Biochemist: A methionine just short of the target's terminal pair of glycines lies against two helices of our binder. The target is a MoaD/ThiS family protein from a Deltaproteobacteria bacterium.

Its sequence: MARVRVKLAGMIERRMVNQVYEEELEKELRLKELFERLDKKGGRSKRYFKQMLKLPIQPVLLINGEQSDLPEALEKVVKDGDEIALLMPMAGG

The starting 93-residue minibinder: DVEYDELTFEQAADKFVDFMKLLAEIYRRYSPEVAREIEKFIAAKGDLDKMIREIKEVMEAAERLPDKSRLRDLLLISLRLFLERLERDRRAQ

Predicted structure:
């Protein structure tokens, strides 16, 4: 069982988004699978992780405070105690 | 969620301050100086002139960072765009 904390923040489709998720994972997940799980919890109109990863300007991904390269890092296995942040500038339109 | 242009200044400031709280937490490990300046800006919430002064101090501290990371650029871009909002709202008072 892994406990993970995920922070999603920035301007997404002209909305100021700041979300914090705390999850208990009963099975091993890759980061991309964790993001898909979190998007499903938000409902169909709030697919923020998917939307942020599709943007032409690449978001900043931090895993335990260290920047990781996208899209490669999406294949990494999430570990117990991981703190993950996916960030875009909080920019007005 | 409400689009940025539909937010009142107070609502936008609340959301931006929440974003800054996230960045202060991240920067406590990277640069206590930057984190400290962000916290001064957060504490200025509700005082437009003070927010304008403090956000400029955060920008100056971030510009002094020796590592020109994508996270630093994200912070600076966000600060510059929100400063434009702050100054616009000050003129409208």
């Amino acid at each position: 069982m892994a406990r993970v904390r995920v922070k999603l923040a920035g301007m997404i489709e002209r909305r100021m988004v700041n979300q914090v998720y705390e999850e208990e994972l009963e099975k091993e997940l890759r980061l991309k699978e964790l993001f898909e799980r979190l998007d499903k919890k938000g409902g169909r109109s709030k697919r923020y992780f998917k939307q942020m990863l599709k943007l032409p300007i690449q978001p900043v991904l931090l895993i335990n405070g260290e920047q990781s390269d996208l899209p490669e890092a999406l294949e990494k296995v999430v570990k117990d105690g991981d703190e993950i942040a996916l960030l875009m500038p909080m920019a007005g339109g | 969620d409400v689009e940025y242009d539909e937010l009142t200044f107070e609502q936008a400031a609340d959301k931006f301050v929440d974003f800054m709280k996230l960045l202060a937490e991240i920067y406590r490990r990277y640069s206590p100086e930057v984190a400290r300046e962000i916290e001064k800006f957060i504490a200025a919430k509700g005082d437009l002139d003070k927010m304008i002064r403090e956000i400029k101090e955060v920008m100056e501290a971030a510009e002094r960072l020796p590592d020109k990371s994508r996270l630093r650029d994200l912070l600076l871009i966000s600060l510059r765009l929100f400063l434009e909002r702050l100054e616009r709202d000050r003129r409208a008072q």

Structural biologist: That is the target's Met90. Every structure and binding effect here is a computed, presumably reasonable guess rather than a measurement. Each trial changes the parent, meaning the best binder so far.

Biochemist: If the parent acquires L71V and S78D, which way does binding move?

Structural biologist: Sharply downward, most likely. Both sit in binder helix 4. Leu71 rests against the target's Leu62, a contact the shorter valine loses. Asp78 keeps serine's hydrogen bond to the target's Met90 backbone and adds one to Ala91. Lost packing may outweigh that gain, but neither change is isolated.

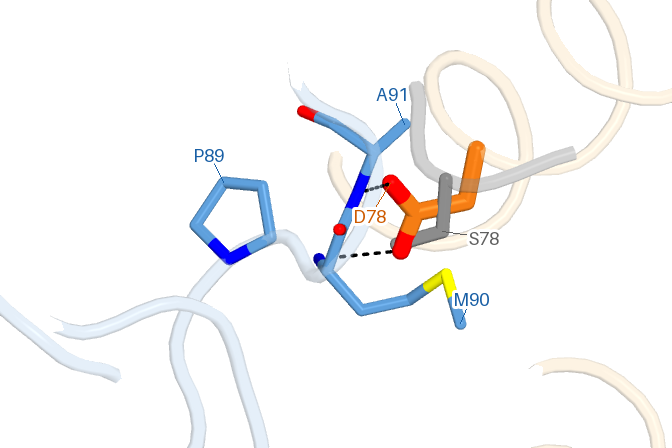
S78D beside target Pro89, Met90 and Ala91, with the old side chain gray, the new orange and target residues blue. These views use one predicted model apiece and draw its polar contacts as dashes; the text follows the consensus of the predictions, so the two can differ.

Biochemist: Can I order R70V with L74I without losing binding?

Structural biologist: No, predicted binding drops. In helix 4, Val70 trades arginine's hydrogen bonds to the target's Gln58 and Pro59 backbone for contact with Val60. Ile74 meets the same target patch as leucine: Val60, Leu87, Met88 and Pro89. The lost bonds or isoleucine's different branching could be responsible.

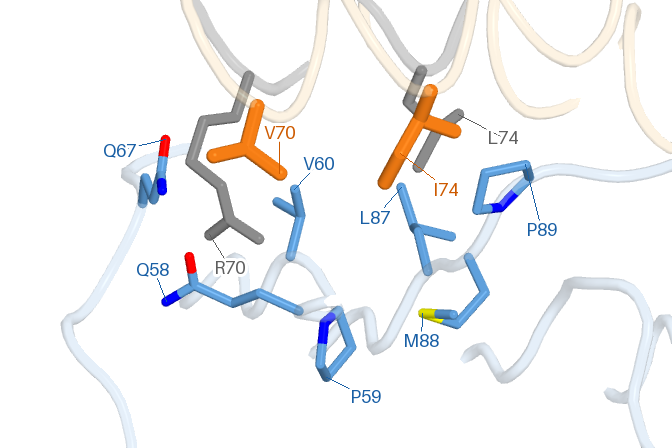
L74I and R70V with target Gln58, Pro59, Val60 and Leu87 through Pro89.

Biochemist: Do E25D, Y30L and R70L make it bind better?

Structural biologist: No, modelled binding stays about the same. In helix 1, Asp25 loses glutamate's salt bridges to target Arg5 and Lys7, and Leu30 loses tyrosine's hydrogen bond to the Gly65 backbone. Leu70 exchanges arginine's bonds for contact with target Gln67. These polar links seem dispensable.

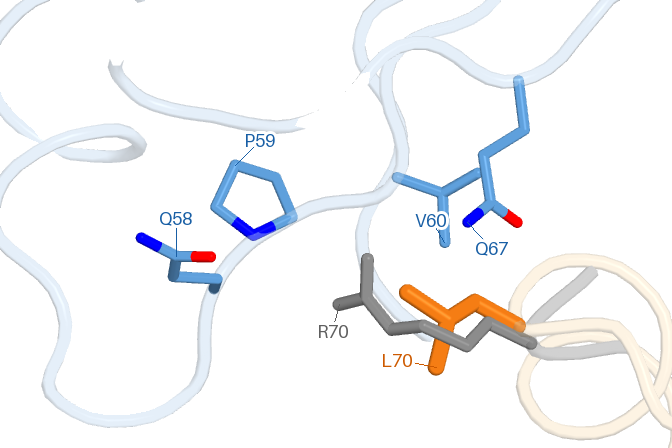
R70L near target Gln58, Pro59, Val60 and Gln67.

Biochemist: Up, down or flat after Y4W and D18S?

Structural biologist: Down, by prediction. Tyr4, in the binder's opening loop, lies against target Met11, Met16 and Gly92. Tryptophan keeps those and adds Met90 and Ala91, while Ser18 in helix 1 retains the backbone bond to target Asn18. The contacts don't explain the decline.

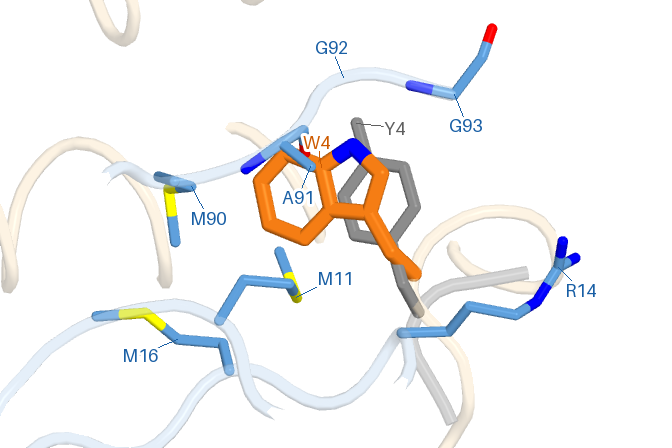
Y4W among target Met11, Arg14, Met16 and Met90 through Gly93.

Biochemist: Suppose F16H, E25Y and L71V go in. What happens?

Structural biologist: Binding is expected to weaken greatly. In helix 1, His16 loses phenylalanine's contact with target Met90, and Tyr25 forfeits the salt bridges. Val71 only grazes target Leu62. Since those bridges seemed expendable earlier, poorer hydrophobic packing is the likelier cause.

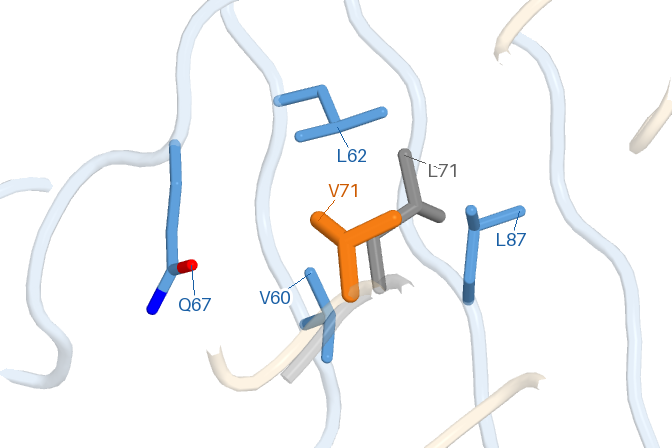
L71V facing target Val60, Leu62, Gln67 and Leu87.

Biochemist: If the parent gains D1N and L74K, where does binding go?

Structural biologist: Far downward, the prediction says. The parent's N-terminal Asp1 hydrogen-bonds to target Arg15 and Tyr48, and Leu74 covers the hydrophobic patch. The variant has no reliable placement, so its contacts are unknown. Burying lysine's charge in that patch is plausibly costly.

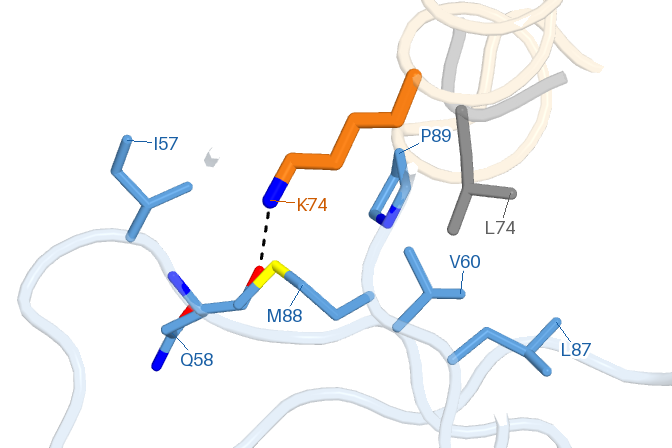
L74K with target Val60, Leu87, Met88 and Pro89.

Biochemist: Is it safe to order D5E, I26Q and L74F?

Structural biologist: No, expect a large drop. Glu5 in the opening loop loses aspartate's salt bridge to target Arg14, and Gln26 in helix 1 only brushes target Leu62, where isoleucine nestles. Phe74 keeps leucine's partners, though perhaps with a poorer fit. Any of the three could contribute.

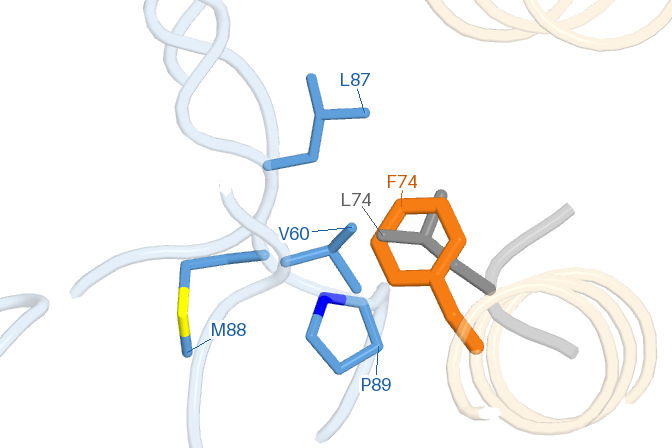
L74F against target Val60, Leu87, Met88 and Pro89.

Biochemist: Does L22V with R70S improve binding?

Structural biologist: No, it is predicted to bind worse. Leu22 in helix 1 lies along target Lys7, which valine scarcely reaches. Ser70 bonds to target Gln67 in place of the Gln58 and Pro59 backbone. Losing Arg70 was tolerated once, so I tentatively suspect the shorter residue at 22.

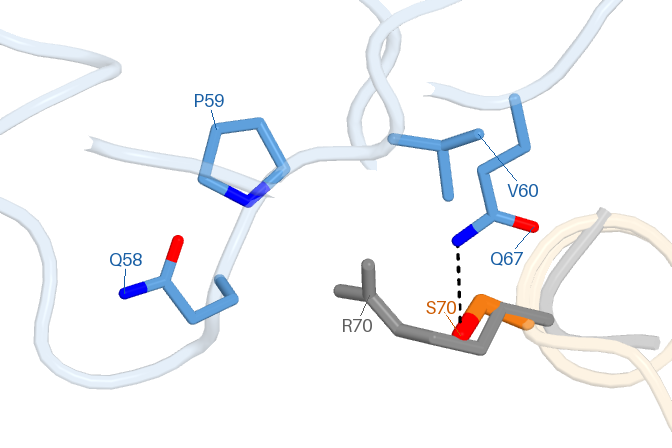
R70S beside target Gln58, Pro59, Val60 and Gln67.

Biochemist: L7F, A12K and L74Q: up, down or flat?

Structural biologist: Well down, as modelled. Phe7 in the loop and Lys12 in helix 1 lose only faint contacts with target Met16. Gln74 keeps leucine's neighbours and adds a hydrogen bond to the target's Leu87 backbone. That probably cannot repay the cost of stripping water from an amide on a greasy surface.

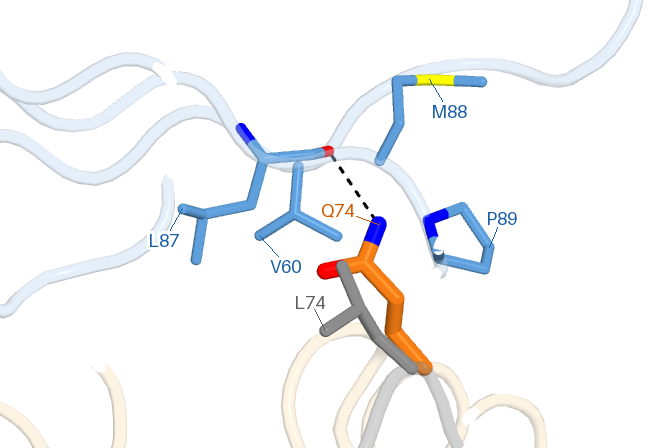
L74Q amid target Val60, Leu87, Met88 and Pro89.

Biochemist: Suppose we introduce E3T, A12V and R72D. What follows?

Structural biologist: Predicted binding improves, and this becomes the parent. Thr3 in the loop gives up glutamate's salt bridges to target Arg14 and Arg15 but still leans on Arg15. Val12 settles against target Met16, which alanine hardly reaches. Position 72 in helix 4 has no steady target contact either way. Added packing may help, but the credit can't be divided.

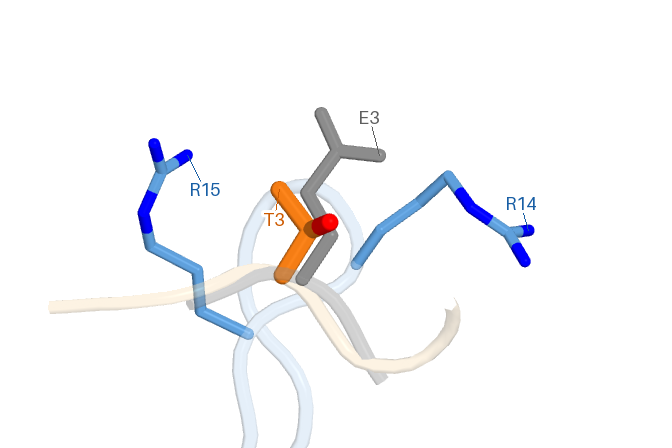
E3T next to target Arg14 and Arg15.

Biochemist: If this parent acquires L22Y and R88Y, which way does binding move?

Structural biologist: Probably nowhere; the prediction is flat. Tyr22 keeps leucine's contact with target Lys7 and adds Ala85 and Leu87. Tyr88 in helix 4 loses arginine's slight touch on target Gly93. Losses elsewhere, including binder Asp18's bond to target Asn18, may offset the gains.

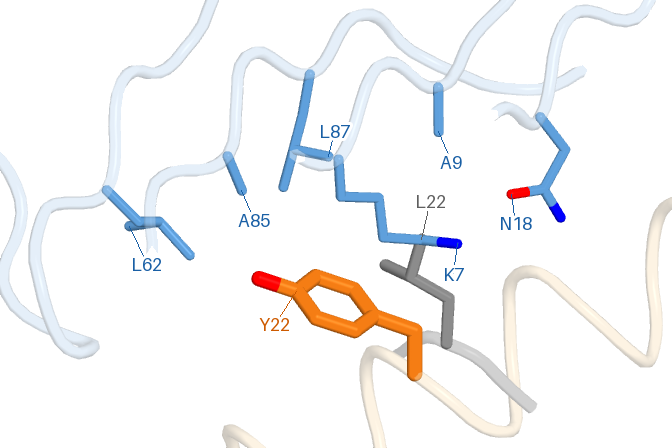
L22Y near target Lys7, Ala85 and Leu87.

Biochemist: Can I order R70Y and L81Y without worrying?

Structural biologist: Yes, binding is expected to hold steady. Tyr70 loses arginine's backbone bonds and only skims target Val60 and Gln67. In helix 4, Tyr81 extends leucine's contact with target Ala91 to Gly92, while binder Tyr4 loses its hold on the terminal glycines, perhaps an even exchange.

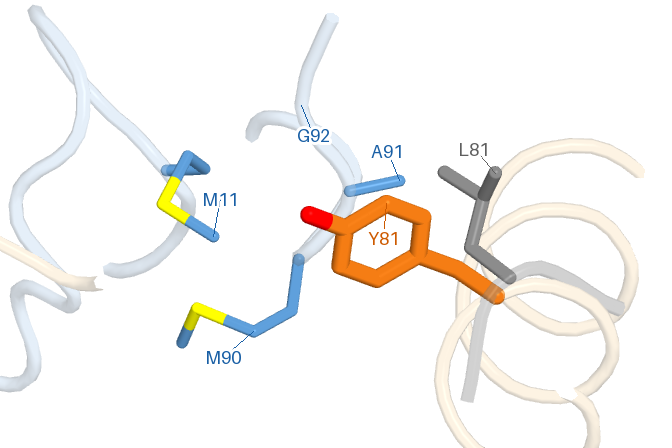
L81Y beside target Met11, Met90, Ala91 and Gly92.

Biochemist: Do L22I, S78D and R88H strengthen binding?

Structural biologist: No, computed binding is about level. Ile22 still meets target Lys7, and His88 loses a marginal contact with Gly93. Asp78 again adds a bond to the target's Ala91 backbone. Its tolerance here points toward L71V in the first trial, although the parent and accompanying changes differ.

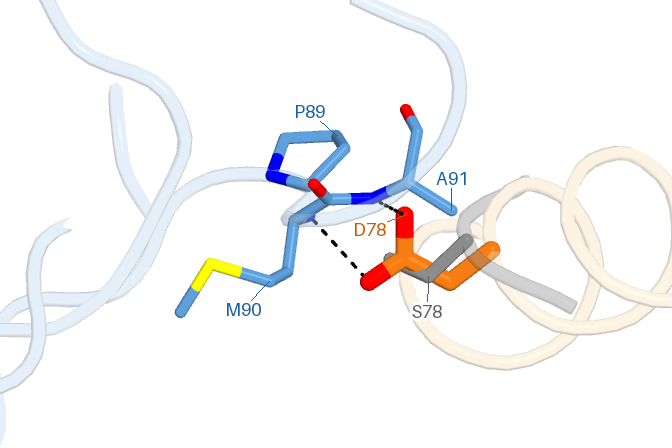
S78D with target Pro89, Met90 and Ala91.

Biochemist: Up, down or flat with L74W and R85S?

Structural biologist: Steeply down, by prediction. In the parent's helix 4, Arg85 merely brushes target Gly92, whereas Leu74 sits in the hydrophobic patch. No trustworthy arrangement of the complex emerges, so I can only infer that tryptophan is too bulky there.

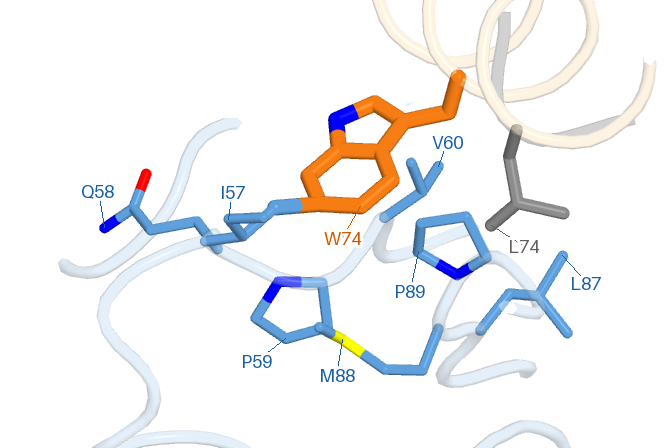
L74W with target Val60, Leu87, Met88 and Pro89.

Biochemist: Suppose Y30R and L81S go in. What happens to binding?

Structural biologist: It is expected to improve, making this the parent. Ser81 keeps leucine's contact with target Ala91 and adds a hydrogen bond to the Gly92 backbone. Arg30 has no steady partner, where tyrosine grazes target Gln67. A small hydroxyl plausibly suits the tail's exposed backbone, though serine's effect isn't isolated.

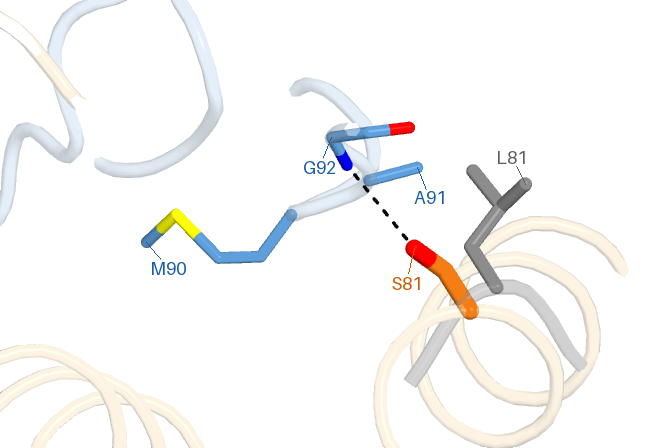
L81S alongside target Met90, Ala91 and Gly92.

Biochemist: If that parent takes on V12A and R29P, where does binding go?

Structural biologist: Nowhere much, as modelled. Ala12 draws back from target Met16, and Pro29 in helix 1 loses arginine's faint contact with target Asn64. Binder Phe16 now reaches Met16, perhaps compensating. Val12 therefore seems inessential here.

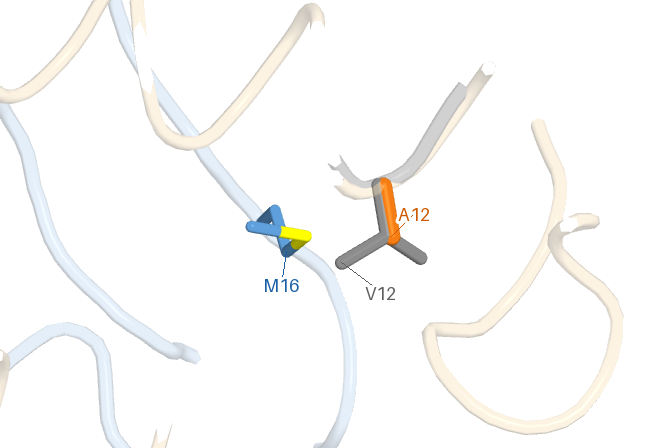
V12A beside target Met16.

Biochemist: Which design comes out best overall?

Structural biologist: The one carrying E3T, A12V, Y30R, R72D and L81S. It is predicted to bind far better than the start, with a confidently modelled interface.

Its sequence: DVTYDELTFEQVADKFVDFMKLLAEIYRRRSPEVAREIEKFIAAKGDLDKMIREIKEVMEAAERLPDKSRLDDLLLISLRSFLERLERDRRAQ

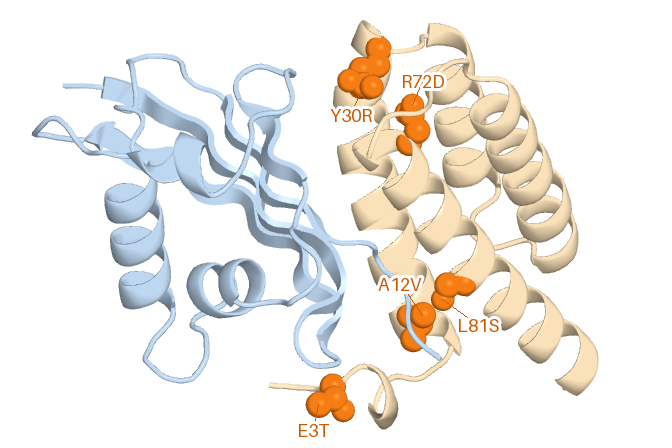
The final complex, with the target pale blue, the binder pale orange and side chains that differ from the start as orange spheres.

Biochemist: So what does this target want from a binder?

Structural biologist: The predictions favor a closely fitted hydrophobic centre, though changes made in groups leave each assignment an inference. Leucine at binder position 74 looks best against target Val60, Leu87, Met88 and Pro89, since every variant replacing it fares worse. The predictions also favor keeping binder Leu71 and Ile26 on target Leu62, Phe16 on Met90, and something larger than valine at 22 along Lys7. Binder Phe19 covers Met90 too, but is untested.

Around that centre, they favor binder Tyr4 against target Met11 and Met16, and small hydrogen-bonding side chains along the target's tail: serine or aspartate at 78 and serine at 81. Salt bridges from binder positions 3 and 25 seem optional. Avoid charge, polarity or extra bulk at 74, shortening at 71, and assuming that more contacts mean better predicted binding.